# Varying a minibinder against a flavodoxin-like protein

The target was a flavodoxin-like fold domain-containing protein from Bacilli.

Target sequence: MKTLVIVAHPNLDKSRVNKTWLEEVKKYPEKITVHDLYASYPDWRIDVQREQELAMQHERIIFQFPFYWYSSPPLLKKWLDEVLTYGWGYTSKGGKLRGKELGLAISIGGSEMDYQPGGGDLYTIHELLSPFHATSNLIETDLLIPFTIFDTDDKSEGELVESSRLYAEYLLADKIPRFPSR

Starting minibinder: SRRLALDMNLLKIFGLGELPRAAAEILEVIKDDPKLKAAFEAALEEYVKYMEAEEEARRRGGRRRR

Predicted structure:
């Protein structure tokens, strides 16, 4: 199984979590391809055909990003808008990504208790990720249970290294729990 | 070594109110993989206990965020 990690972080070099995650993941280049979206497109001009070809070459696609304003950084949204085109990503003729696994790897500054009814962020992460769930449904991918880390500013370096090992195990796993297909 | 990184931390995306339906749907998808099912069920049990303890601590005057 080949896995594509599309990392969308506007300041990856300054991210303790996302940087540490990728340092571990890059030890497995035969199975995992890391695609740094912000580094690849400093002018924000996405090469749609290249992105489509890259996505089709992998059985598992992971969007890795920090959770900013209840969503992803904006270049990932641009990727979704421009790459998942009508007639390629979705149609009655079947999507080009149909049957692939789609997953999210998300670093979250707040706590899991903040992302609850009655917490400061009001909604669960599951509820706030519903646009990705809807996207996965439309393009006919199998949506994996996300990989997450909360309380990122409070994590020790040892905790980050352990999280990175678990992340690599998650990405390399043959089977990951997933939501039902439509 | 473990080939599946599945523990309660993967379940932290859920709240207790939505968890029963979400868990049932996921268990149906994985039901034919006994190791994955058992690991997911263990993670569920651990997560429910964790969240019930966290909710109890909050009711007893635990810290609130803005």
């Amino acid at each position: 199984m080949k896995t594509l990690v599309i990392v969308a972080h506007p300041n990856l070099d300054k991210s303790r979590v996302n940087k540490t995650w990728l340092e571990e993941v890059k030890k497995y280049p035969e199975k995992i391809t890391v695609h740094d979206l912000y580094a690849s497109y400093p002018d924000w001009r996405i090469d749609v055909q290249r992105e489509q070809e890259l996505a089709m070459q992998h059985e598992r696609i992971i969007f890795q990003f920090p959770f900013y304003w209840y969503s992803s950084p904006p270049l990932l949204k641009k990727w979704l808008d421009e790459v998942l085109t009508y007639g390629w990503g979705y149609t009655s003729k079947g999507g080009k990504l149909r049957g692939k696994e789609l997953g999210l790897a998300i670093s979250i500054g707040g706590s899991e208790m903040d992302y609850q009814p009655g917490g400061g962020d009001l909604y669960t992460i599951h509820e706030l990720l519903s646009p990705f769930h809807a996207t996965s449904n439309l393009i006919e991918t199998d949506l994996l249970i996300p990989f997450t880390i909360f309380d990122t500013d409070d994590k020790s370096e040892g905790e980050l290294v352990e999280s990175s090992r678990l992340y690599a195990e998650y990405l390399l796993a043959d089977k990951i729990p997933r939501f039902p297909s439509r | 070594s473990r080939r599946l990184a599945l523990d309660m931390n993967l379940l932290k995306i859920f709240g207790l109110g939505e968890l029963p339906r979400a868990a049932a749907e996921i268990l149906e998808v994985i039901k034919d993989d006994p190791k994955l099912k058992a690991a997911f069920e263990a993670a569920l049990e651990e997560y429910v206990k964790y969240m019930e303890a966290e909710e109890e601590a909050r009711r007893r005057g635990g810290r609130r965020r803005r």

Every structure and binding effect described here was computed, not measured.

## 1. L6T/G15N

In the binder's first helix, L6 packed against target P177, while G15, in the following loop, grazed target Q116 and T124. The prediction for L6T/G15N: a much worse binder. The mutant had no reliable pose on the target. Shorter, polar threonine may have weakened a hydrophobic contact, or asparagine may have strained the loop, but the pair could not be separated.

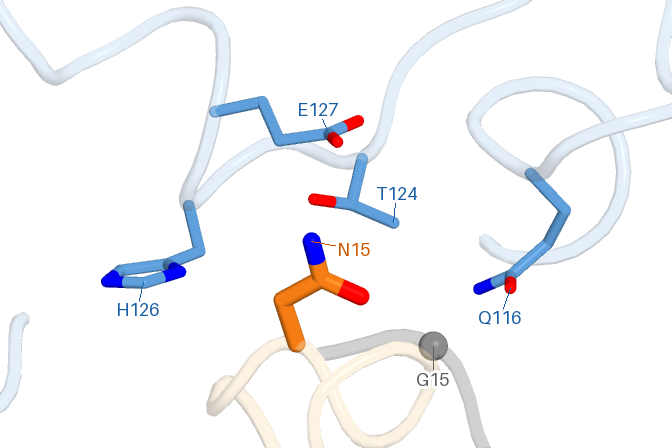
G15N near target Q116, T124 and H126, with the old side chain gray, the new one orange and target residues blue. Here and below, any dashes link polar atoms that lie close in one sampled model; a bond that most other predictions lack is treated as absent in the text.

## 2. K12R

The binder was altered by K12R, at a first-helix lysine that lay against target E112 and F150 and formed a salt bridge with E112. Its predicted grip was thereby greatly loosened, and no convincing complex emerged. Arginine kept the positive charge, so charge alone was evidently insufficient. Its broad, flat tip may have fitted poorly where lysine's slender chain had lain.

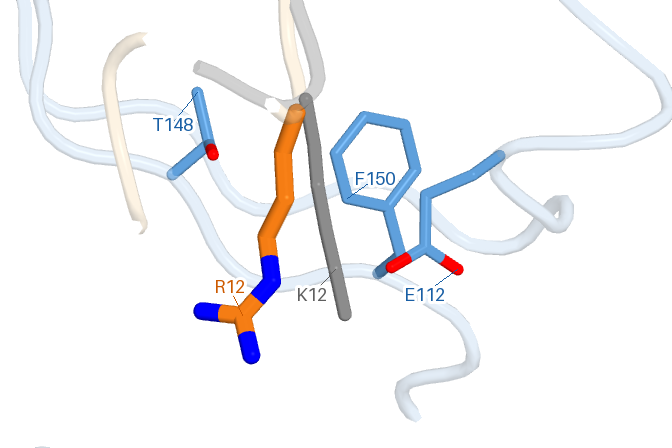
K12R beside target E112, T148 and F150.

## 3. I30L/R66G

Binder I30, in the second helix, brushed target P177, and the terminal R66 had no lasting contact. Against the target, I30L/R66G made for a far worse predicted binder, with no dependable pose. Such marginal contacts did not explain so large a loss, and neither replacement was tested alone.

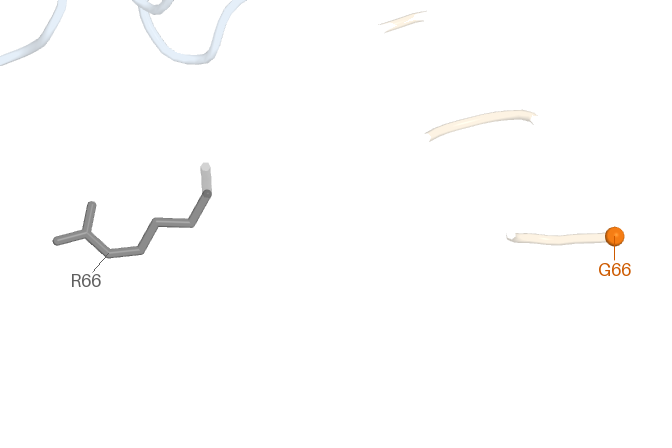
R66G, with no target residue close enough to be drawn.

## 4. G15S

Consider G15S, at the binder's loop glycine that skimmed target Q116 and T124. It was predicted to help binding, and the mutant became the running best.

S15 now packed against target P117. Elsewhere, binder R2 gained backbone hydrogen bonding with target D174, and binder L4 settled against target Y170. In exchange, binder I13 lost its backbone hydrogen bond to target I125, binder E18 its hydrogen bond to target H126, and binder I26 its packing on target I145. Serine plausibly helped by supplying a small contact surface and restraining a flexible loop.

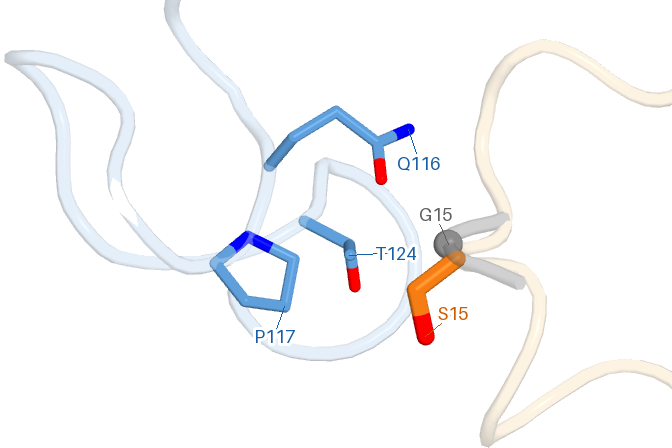
G15S beside target Q116, P117 and T124.

## 5. N9I

In the running best, now carrying S15, first-helix N9 only lightly touched target T148. The prediction for N9I: a much worse binder, which could not be placed with confidence. Isoleucine cannot make side-chain hydrogen bonds and branches close to the backbone, so this position may have needed polarity or a less crowded shape.

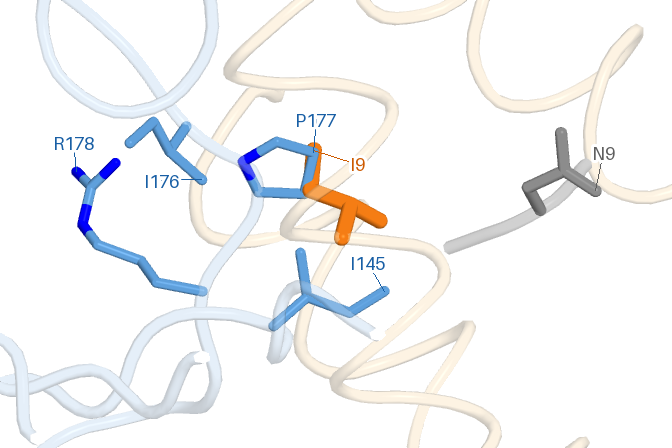
N9I with target I145, I176, P177 and R178.

## 6. I13V

The binder was altered by I13V. Its loop residue I13 had nestled against target I125, H126 and P146, with a backbone-to-backbone hydrogen bond to H126. The predicted grip stayed about as it was, and the running best was retained.

V13 preserved all those interactions. Binder A22 gained packing on target F179 and binder R58 a hydrogen bond to the backbone of target P117, while binder E25 left target P180. Valine shares isoleucine's branching at the beta carbon, so the missing methyl group was apparently dispensable.

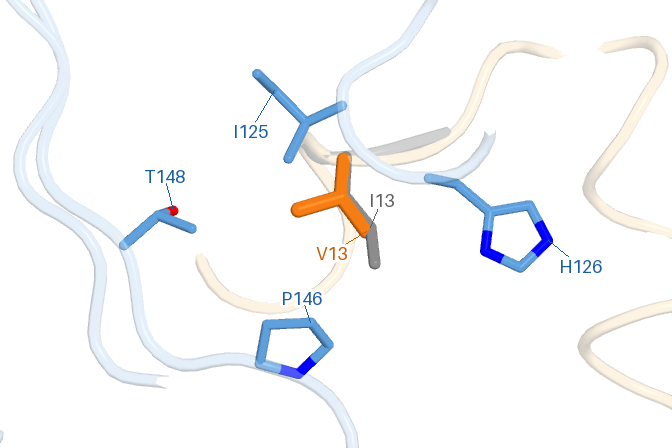
I13V among target I125, H126, P146 and T148.

## 7. I13L

The same binder isoleucine, seated on target I125, H126 and P146, next became leucine. Against the target, I13L made for a far worse predicted binder, without a credible pose. Leucine matches isoleucine in size but branches one carbon farther out. Since valine was tolerated, the site probably selected for beta branching more than for hydrophobic bulk.

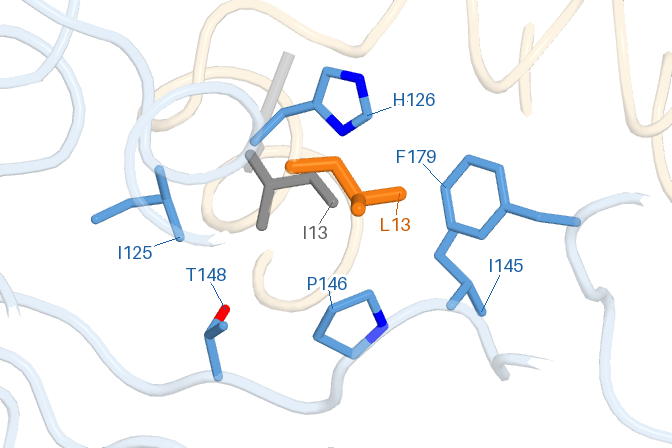
I13L among target I125, H126, I145 and P146.

## 8. I13V/E25L

Take I13V/E25L, which combined valine at the binder's contact with target I125, H126 and P146 with replacement of a second-helix glutamate resting on target P180. It was predicted to hurt binding badly, leaving no trustworthy pose.

Because I13V alone had been neutral, the loss pointed to E25L, at least alongside valine. Leucine might seem a natural partner for proline, but glutamate may have been better able to pack with its stem while keeping a charged tip in water.

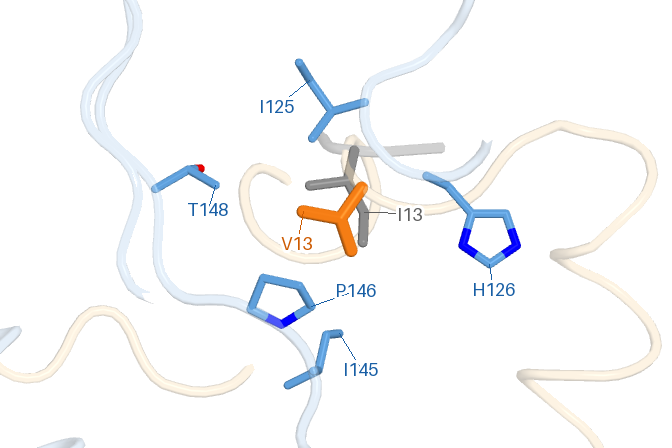
I13V with target I125, H126 and P146.

## 9. S1D/K12M

The binder's first residue, S1, hydrogen-bonded to target D174, while binder K12 lay against target F150 and paired with target E112. The prediction for S1D/K12M: a much worse binder, with no settled placement. Aspartate could have repelled D174, and methionine, though similar to lysine in shape, could not form the salt bridge. Either or both may have mattered.

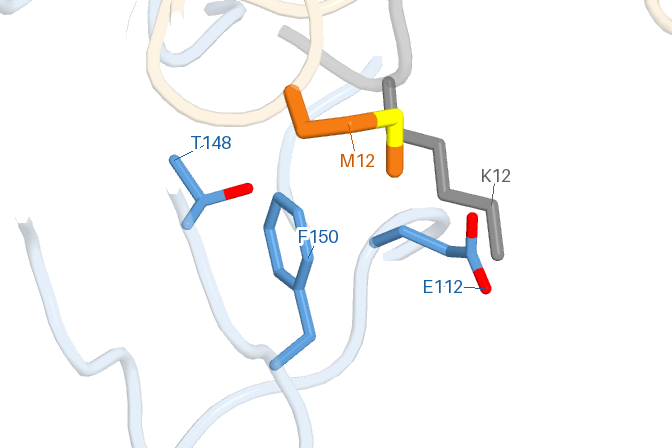
K12M beside target E112, T148 and F150.

## 10. D7L/I13V

The binder was altered by D7L/I13V. First-helix D7 had no persistent target contact, whereas I13 sat against target I125, H126 and P146. The predicted grip was thereby tightened, and this mutant became the running best, with both replacements carried forward alongside S15.

The pose shifted. V13 kept its packing on I125 and P146 and its backbone bond to H126, but no longer packed on that histidine. Binder R2 left target L172 and D174, formed a salt bridge with target E162, and lay against target R165 despite their like charges.

As I13V alone had changed little, D7L appeared to make the difference, possibly in cooperation with valine. Yet L7 had no steady target contact either, so any effect was presumably indirect. Leucine favors helices more than aspartate does and may have steadied this one.

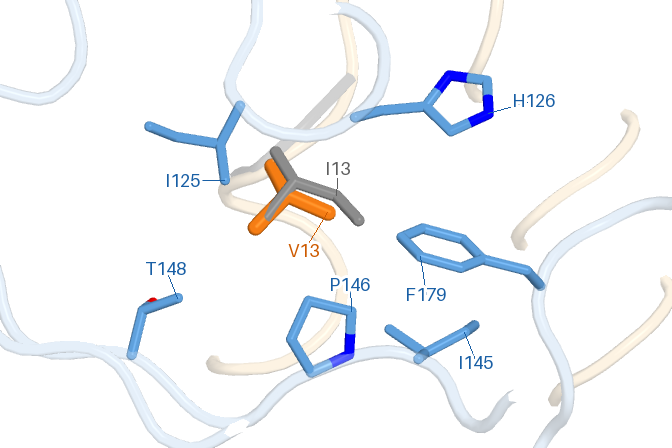
I13V with target I125, H126, P146 and F179.

## 11. L10F

In the new running best, first-helix L10 rested on a hydrophobic patch formed by target I145, Y170 and P177. Against the target, L10F made for an essentially unchanged binder in the predictions, and it was not kept.

F10 touched the same residues. Binder E18 gained a hydrogen bond to target T124 and binder E25 packed on target R178, while binder F14 lost target F179 and binder R21 lost target P180. The patch seemed to have room for a ring without rewarding it.

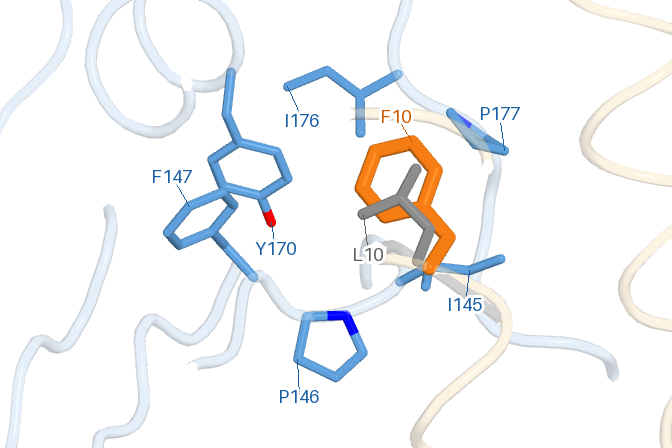
L10F beside target I145, Y170 and P177.

## 12. L10Y

Now consider L10Y, at the same binder leucine on target I145, Y170 and P177. It was not predicted to change binding appreciably, and leucine stayed. Y10 kept those partners, while binder V13 added packing on target F179 and binder E25 on target R178. The hydroxyl made no new hydrogen bond to the target, suggesting that leucine, phenylalanine and tyrosine all served mainly as nonpolar cover.

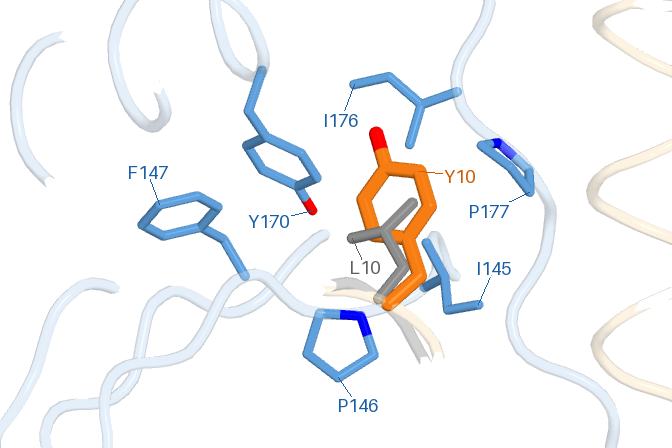
L10Y beside target I145, Y170 and P177.

## 13. A22G/E25D

In the binder's second helix, A22 grazed target I145 and P180, and E25 leaned on P180. The prediction for A22G/E25D: a far worse binder, lacking a reliable pose. Both replacements shortened a side chain and introduced a poorer helix former, so they may have weakened the helix as well as its packing. Their individual contributions remained unknown.

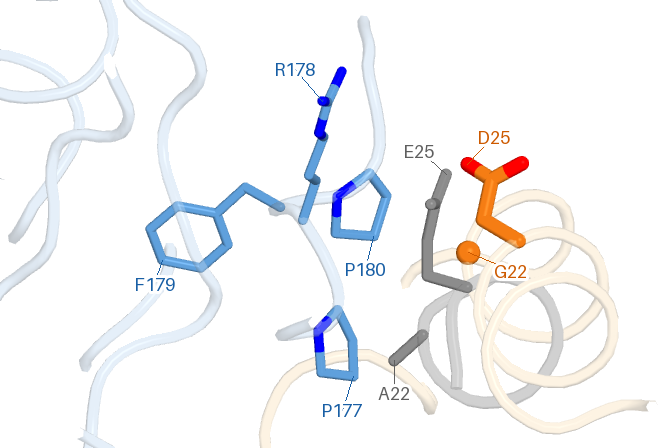
A22G/E25D near target P177, R178, F179 and P180.

## 14. Y47K

The binder was altered by Y47K, at a third-helix tyrosine that only just reached target E112. Its predicted grip remained about the same, and the replacement was not adopted.

K47 formed a salt bridge with E112, but binder K12 lost its own bridge to that residue. Binder E18 also gained a hydrogen bond to target T124. The target glutamate had seemingly swapped one lysine for another, with little net benefit.

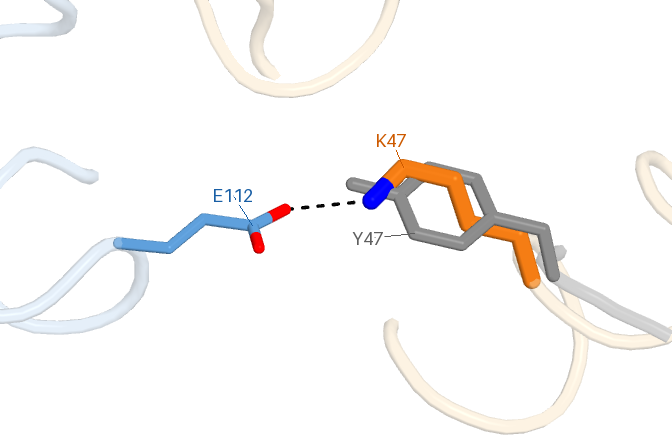
Y47K beside target E112.

## 15. K12L/L16R

Binder K12 packed on target E112 and F150 and bridged to E112, while binder L16, at the start of the second helix, brushed target Q116. Against the target, K12L/L16R made for a much worse predicted binder, and no convincing pose was found. Leucine removed the charge facing E112, and arginine may have disturbed local packing, but neither effect was isolated.

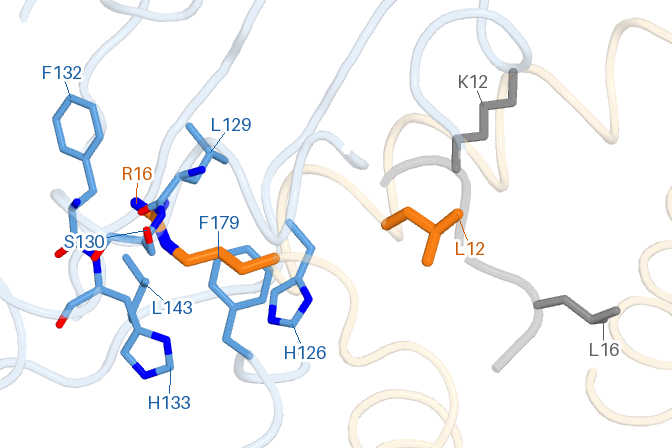
K12L/L16R with target H126, F132, H133 and F179.

## What the predictions favored

The best design overall was mutant 10, carrying D7L/I13V/G15S. It was predicted to bind far better than the start, with a confidently modelled interface.

Final minibinder: SRRLALLMNLLKVFSLGELPRAAAEILEVIKDDPKLKAAFEAALEEYVKYMEAEEEARRRGGRRRR

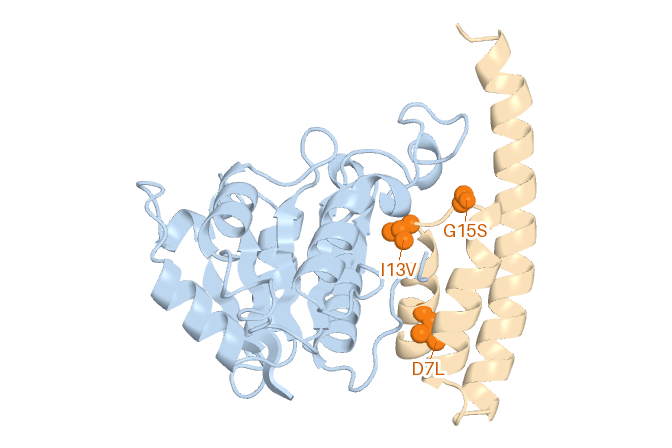
The whole final complex, with the target pale blue, the binder pale orange and side chains that differ from the start as orange spheres.

The predictions favored hydrophobic cover for the target's nonpolar surface: binder L6 on target F147 and Y170, binder L10 on target I145, Y170 and P177, and binder I26 and V29 on target P177. Position 10 accepted aromatic rings about as well as leucine.

The binder's loop appeared to need a closer fit. Position 13 favored beta-branched valine or isoleucine against target I125 and P146, with its backbone bonded to target H126. Binder F14, never varied, covered target H126, I145, F179 and P180, and serine was preferred to glycine at position 15, beside target P117.

Among polar residues, the predictions favored keeping binder K12 against target E112 and F150, binder E25 on target P180, and binder N9, which in the final model hydrogen-bonded to the backbone of target T148. Binder R2 paired with target E162, and leucine was favored at binder position 7 despite lying off the interface.

The clearest replacements to avoid were K12R, I13L and N9I, followed by E25L. Every mutant that changed binder K12 or E25 was predicted to bind far worse, although most carried a second replacement. Even seemingly conservative changes could be costly, so the predictions favored matching side-chain shape as well as charge and hydrophobicity.